Student: The target is the DNA-directed RNA polymerase sigma-70 factor from Actinomycetes: MTSDDRRQRFEALAPAVIDAIRRYLARRTDPATADDVLSETLLICWRRLDEMPGEHLPWAYGVARRCLANAERAHRRQERLAVRIAALDGFVVAPPEPADDELAAAMAGLRGEDAEILRLWAWEDLAPAQIAAVLGITANATSIRLHRAKQRLRDELRKTGAAAGHEESTEGRRP

The starting minibinder is: PDSAADRIEDAIRALESGRRRRRREGDDDNDDLFRLALRYLRRALRRARDAGDDDEDYLERILFAALNFVAFVAALIFRPA

The predicted pose of the binder on its target:
């Protein structure tokens, strides 16, 4: 592929990749981390453009997922240090704001990779084979895990919803 | 114009319409998910109305969370196992 052909191909696909990856990151992390990971993802997509398949979005999501995992690992190290320093000074870091998000609570009850299978399916609208490509696992394993994870999530959502009022309680449907 | 409250109201109407259609088809399997999603959205609507137009960042966060929640639950309801 010539240098001009590479540039033209990247310029043609970049808007769709940017939009998709930006939305992917916005659902999973804070804006500052999202900007950093998006930039890193696009650089890798450019550098490895010759390896990108015709169905480029699952491949790009895979790159973004790895970049995000690296950024989150670095943030956890920095966060642990900041908490330790604050404790030494007698300064306490405020807890995160209370979550009203029943989905986040229910997803926390799942294994991390199963939660990501569900997110890729529900938000990125990927079929099991595409999710498998993102995660580097087999399509058959992904299909089985997706089915089980959906059922597990339904069960978790019923638990989270059980505190609701009489008419809106899932309790009436599950005793 | 499209306020956060207007967008959330539209999502509520869409879910209510989908729930009614499923009931006519005799499909009650997901009625608990419809109720959960509607309860969440009505809560989000109340917060958006109470905030008024004072805090655009807060309203955007309410709307983003509501739309992500709806998309997830809609996938569970409308994309069968």
């Amino acid at each position: 592929m010539t240098s001009d052909d590479r540039r033209q191909r990247f310029e043609a696909l970049a808007p769709a990749v940017i939009d998709a990856i930006r939305r992917y990151l916005a659902r999973r992390t804070d804006p500052a981390t999202a900007d950093d990971v998006l930039s890193e993802t696009l650089l890798i997509c450019w550098r490895r453009l010759d390896e990108m398949p015709g169905e480029h979005l699952p491949w790009a999501y895979g790159v973004a997922r790895r970049c995000l995992a690296n950024a989150e690992r670095a943030h956890r190290r920095q966060e642990r240090l900041a908490v330790r320093i604050a404790a030494l000074d007698g300064f306490v870091v405020a807890p995160p704001e209370p979550a009203d998000d029943e989905l986040a609570a229910a997803m926390a009850g799942l294994r991390g990779e199963d939660a990501e299978i569900l997110r890729l399916w529900a938000w990125e609208d990927l079929a099991p084979a595409q999710i498998a490509a993102v995660l580097g696992i087999t399509a058959n394993a992904t299909s089985i895990r997706l089915h089980r994870a959906k059922q597990r999530l339904r069960d978790e959502l019923r638990k989270t919803g059980a505190a609701a009022g009489h008419e809106e309680s899932t309790e009436g449907r599950r005793p | 114009p499209d306020s956060a409250a207007d967008r959330i109201e539209d999502a509520i109407r869409a879910l209510e319409s989908g729930r009614r259609r499923r009931r006519r088809e005799g499909d009650d399997d997901n009625d608990d998910l419809f109720r959960l999603a509607l309860r969440y959205l009505r809560r989000a609507l109340r917060r958006a109305r109470d905030a008024g137009d004072d805090d655009e960042d807060y309203l955007e966060r309410i709307l983003f969370a509501a739309l992500n929640f709806v998309a997830f639950v809609a996938a569970l309801i409308f994309r069968p196992a």

Tutor: Every structure and binding outcome here is predicted by computation rather than measured.

Student: The first mutant is Y40R, in binder helix 2, where the tyrosine rests against the target's E102. Is it predicted to improve on the starting design?

Tutor: Yes, it is an improvement and becomes the current lead. R40 forms a salt bridge with E102, so a positive charge probably suits this acidic spot better than an aromatic ring. The binder's F69 also gains contact with the target's L157.

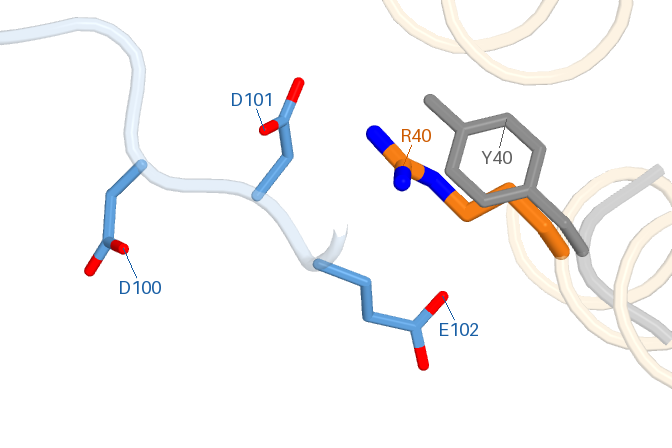
Y40R beside the target's D100, D101 and E102, with the old side chain gray, the new one orange and target residues blue. Dashes in these pictures mark polar contacts in a single prediction; the discussion ignores those that don't recur across predictions.

Student: Next come R19K, L33W, L36F and R43K. R19 has no steady target contact, L33 grazes the target's R154, L157 and R158, L36 meets L157, and R43 pairs with E102. Does predicted binding survive intact?

Tutor: No, it weakens greatly. Both new aromatic rings reach the target, but K43 loses the salt bridge to E102, as does R40. That loss may outweigh the added packing, though no mutation is isolated.

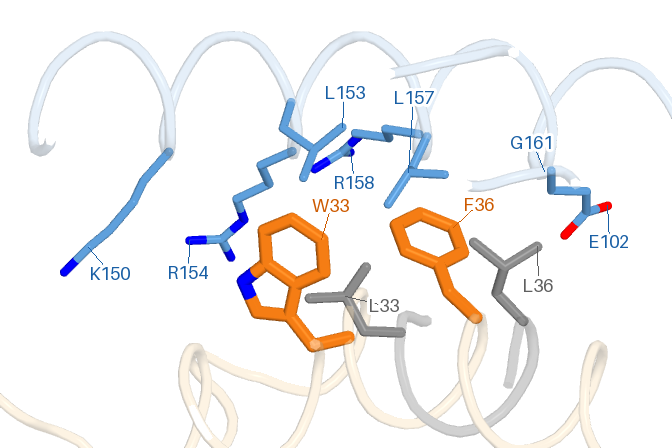
L33W and L36F near the target's L153, R154, L157 and R158.

Student: Summarise the predicted effect of L36I, R39M and L76K. L36 touches the target's L157, R39 contacts E102 and A164, and L76, in helix 3, nestles among W121, K150, L153 and R154.

Tutor: Sharply reduced binding, with no reliable placement on the target. One suspect is K76, which would put a positive charge in a partly greasy site flanked by lysine and arginine.

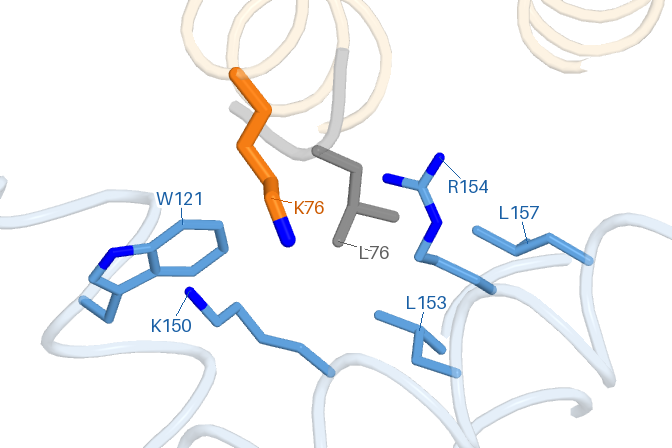
L76K, laid onto the earlier design's pose, with the target's W121, K150, L153 and R154.

Student: Take L36I with F72M and R79K. L36 meets the target's L157, and F72 fills a pocket of L103, M107, L118, R119, A122, W123 and L153. R79, in the tail, contacts W121 and pairs with D125. Would predicted binding suffer?

Tutor: No, it would improve, and this becomes the current lead. I36 adds contact with G161, flexible M72 keeps the pocket contacts except M107, and K79 preserves the salt bridge and a hydrogen bond to W121's backbone. Each retains its chemical character, but the credit can't be divided.

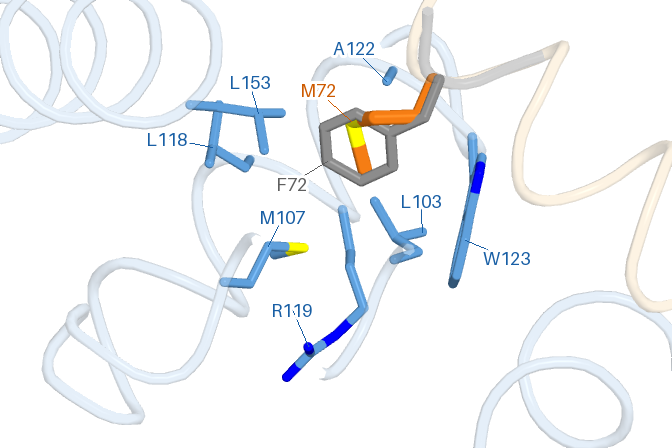
F72M among the target's L103, M107, L118, W123 and L153.

Student: Now F69M, A71V and K79N. F69 touches the target's E102, L103 and L157, A71 brushes W123, and K79 holds W121 and D125. Would skipping this mutant mean missing a better predicted binder?

Tutor: No, binding declines steeply. V71 settles against W123, but M69 reaches only L103, and neutral N79 gives up the D125 salt bridge. Either loss could contribute.

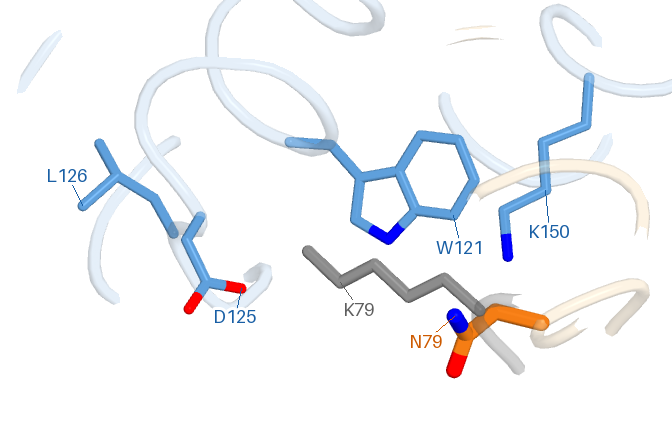
K79N near the target's W121, D125 and K150.

Student: Are D31E, A75R, L76F and A81E a predicted improvement? D31 has no steady partner, A75 lies against the target's W121 and A122, L76 occupies its site by L153, and A81 skims K150.

Tutor: No, they are a big step backward, despite a salt bridge from E81 to K150. F76 loses R154, and the binder's K79 loses W121. The bulkier R75 and F76 may crowd this end of the interface.

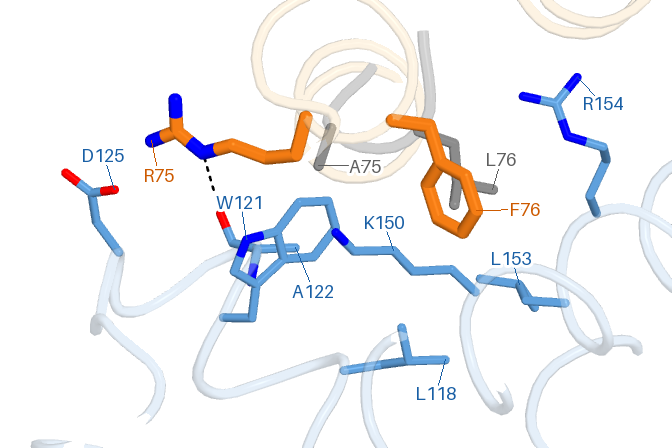
L76F and A75R near the target's W121, A122, K150 and L153.

Student: Consider N30K, R35F, R42E and N68Q. N30 hydrogen-bonds to the target's R154, R35 grazes E168, R42 has no steady contact, and N68 lies against W123 with a backbone hydrogen bond. Does modelled binding hold up?

Tutor: No, it weakens drastically. The complex is too uncertain for contacts to explain why.

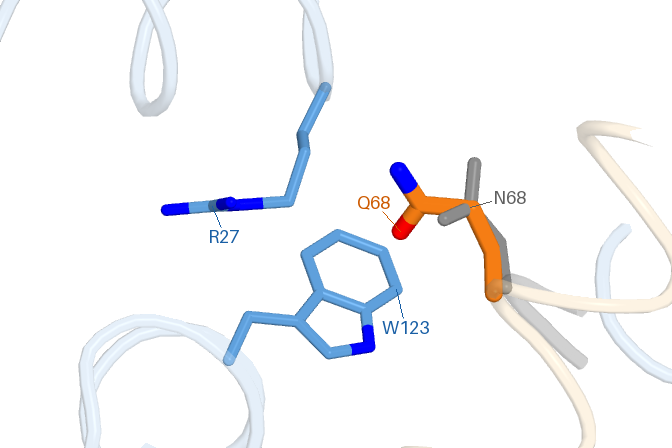
N68Q with the target's R27 and W123.

Student: What is the predicted consequence of F64M alone? This helix 3 ring leans on the target's A26 and R27.

Tutor: Essentially unaltered binding, so the current lead stays. M64 only brushes those residues, suggesting that close packing there is dispensable.

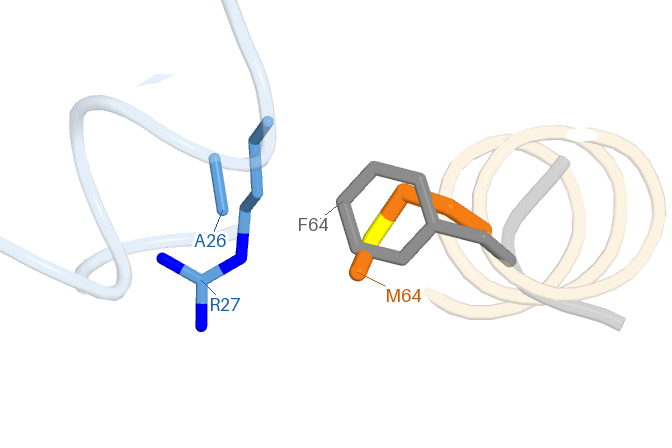
F64M beside the target's A26 and R27.

Student: Next are R19V, R35K, F69I and L76M. R19 has no steady contact and R35 skims the target's E168, while F69 spans E102, L103 and L157, and L76 reaches from W121 to R154. Would predicted binding suffer?

Tutor: Yes, badly. I69 keeps only L103, and M76 loses W121. Both remain hydrophobic, so shape and reach probably matter as well.

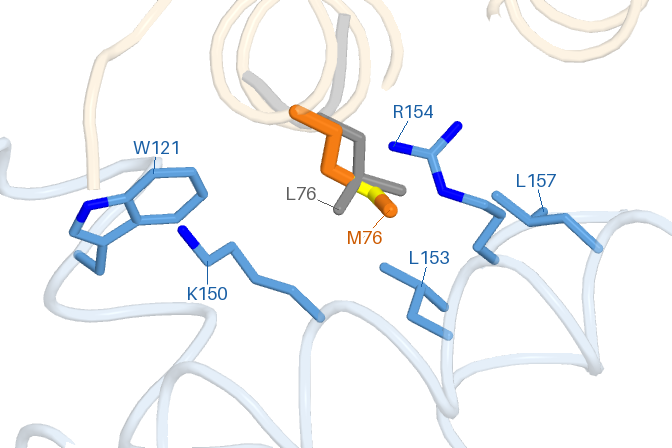
L76M among the target's W121, K150, L153 and R154.

Student: What about F69L alone, replacing the ring that touches the target's E102, L103 and L157? If I pass over it, do I miss a better predicted binder?

Tutor: No, binding falls a long way. Like methionine and isoleucine, leucine reaches only L103. This mutant isolates the position, and suggests that the broad ring is needed to span L103 and L157.

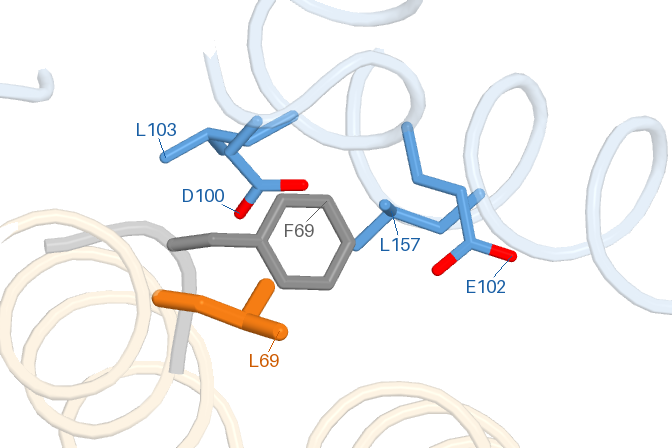
F69L with the target's E102, L103 and L157.

Student: Do R40Y, F69I, A75M and K79M beat the current lead in the predictions? R40 and K79 pair with the target's E102 and D125, F69 spans L103 and L157, and A75 meets W121 and A122.

Tutor: No, they fall far behind, with no dependable binding arrangement. Removing those charges along with the ring at 69 plausibly takes away too much support.

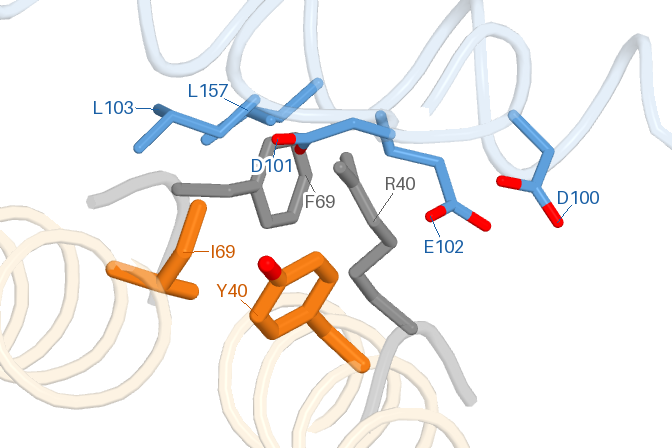
F69I and R40Y near the target's E102, L103 and L157.

Student: D10, in binder helix 1, makes no steady target contact. Does predicted binding survive D10N?

Tutor: Yes, intact, and the current lead stays. N10 also sits away from the target, so the lost charge apparently matters little.

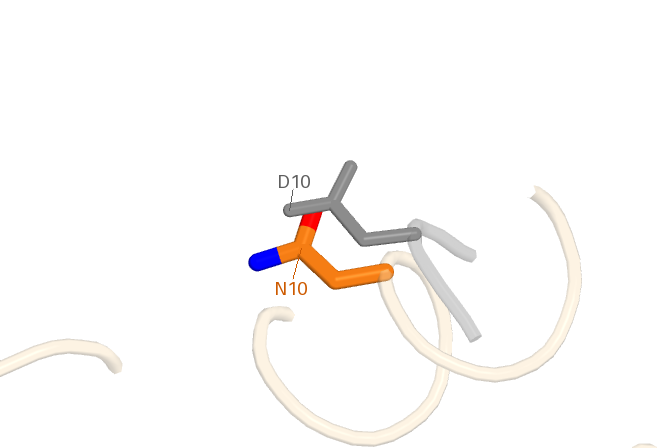
D10N, with no target residue close enough to draw.

Student: Sum up the prediction for L33M, R35Q and N68R. L33 touches the target's L157, R35 grazes E168, and N68 contacts W123.

Tutor: Binding is about the same, so these aren't carried forward. M33 adds R158, and R68 adds R27 while keeping W123, but the binder's D32 and I36 lose packing contacts. Gains and losses may cancel.

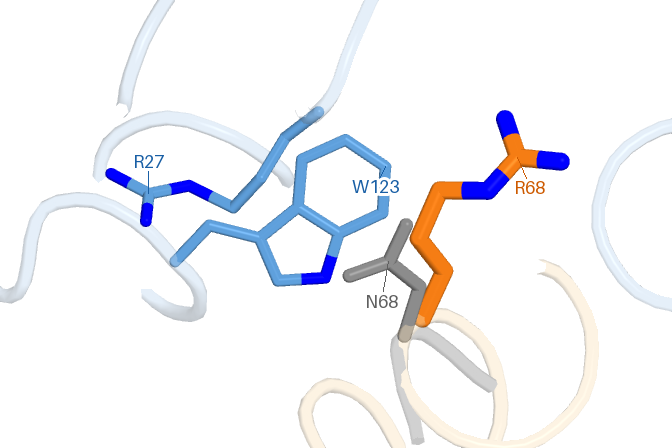
N68R beside the target's R27 and W123.

Student: Now N30H, R39D, D57A and A65L. N30 hydrogen-bonds to the target's R154, R39 only brushes G161, A164 and E168, and D57 and A65 have no steady contact. Would predicted binding be hurt?

Tutor: No, it would improve, making this the current lead. L65 reaches the target's D100 and D101, while H30 loses the hydrogen bond, D39 only skims E168, and A57 stays clear. The added packing from L65 may help, but no mutant tests it separately.

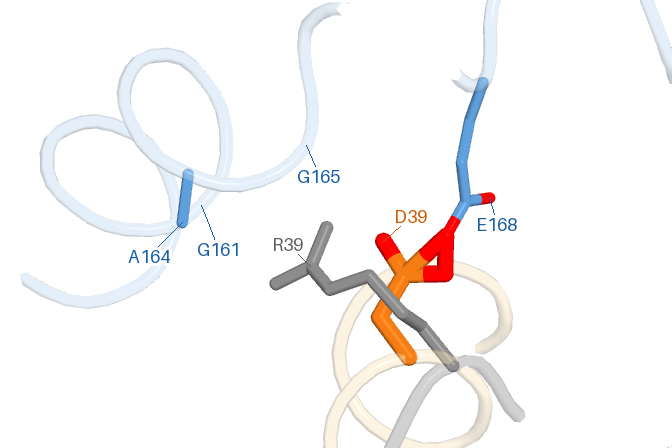
R39D near the target's G161, A164 and E168.

Student: Take I36V, N68E and F69L. I36 meets the target's L157, N68 hydrogen-bonds to R27 and W123, and F69 still spans E102, L103 and L157. Would omitting this mutant cost me a better predicted binder?

Tutor: No, binding drops sharply. Shorter V36 hardly reaches L157, E68 brings a negative charge close to D101, and L69 again keeps only L103. F69L was damaging alone, so it could account for much of this.

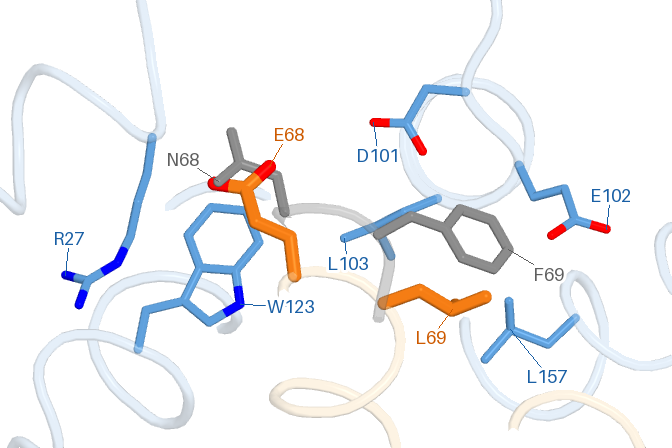
N68E and F69L with the target's R27, D101, L103, W123 and L157.

Student: Are E25A, Y58R and A81D a predicted improvement? E25 and Y58 have no steady contact, and A81 grazes the target's K150.

Tutor: No, they are on par, and the current lead stays. D81 forms a salt bridge with K150, but such a pair at the chain's end may be too exposed and mobile to add much.

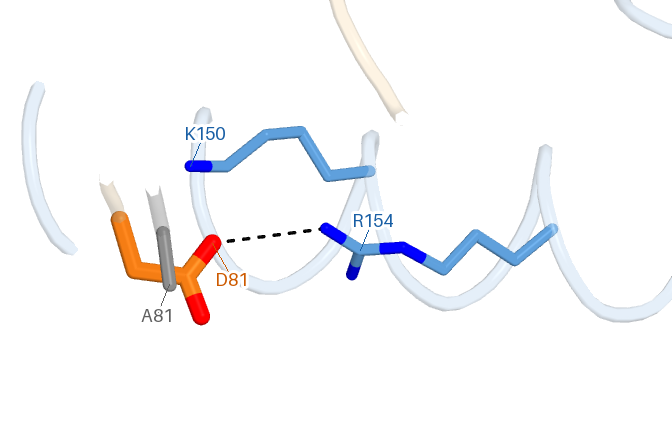
A81D near the target's K150 and R154.

Student: Which design is best overall, and what does this target want?

Tutor: The best carries Y40R, then L36I, F72M and R79K, then N30H, R39D, D57A and A65L. It is predicted to bind far better than the start, with a confidently modelled interface.

Its sequence is: PDSAADRIEDAIRALESGRRRRRREGDDDHDDLFRIALDRLRRALRRARDAGDDDEAYLERILFLALNFVAMVAALIFKPA

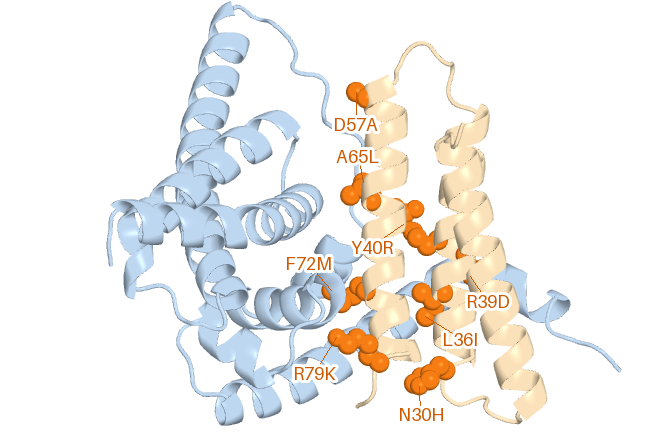
The whole final complex, with the target pale blue, the binder pale orange and side chains that differ from the start as orange spheres.

Tutor: The predictions favor a hydrophobic face on binder helix 3. Phenylalanine at 69, spanning the target's L103 and L157, has the clearest support. Methionine at 72 fits the pocket around L118 and W123, with small A75 against W121 and A122, and L76 between W121 and L153. The binder's I36 covers L157, L65 meets D100 and D101, and N68 hydrogen-bonds to R27 and W123, though arginine there appears tolerated.

Around that core, they favor complementary charges: arginines at binder positions 40, 43 and 47 facing the target's E102 and D100, lysine at 79 facing D125, and aspartate at 32 facing R158.

They argue against replacing the ring at 69 with an aliphatic side chain. More tentatively, since these mutations come in groups, avoid enlarging A75, replacing L76, or giving up the salt bridges to the target's E102 and D125.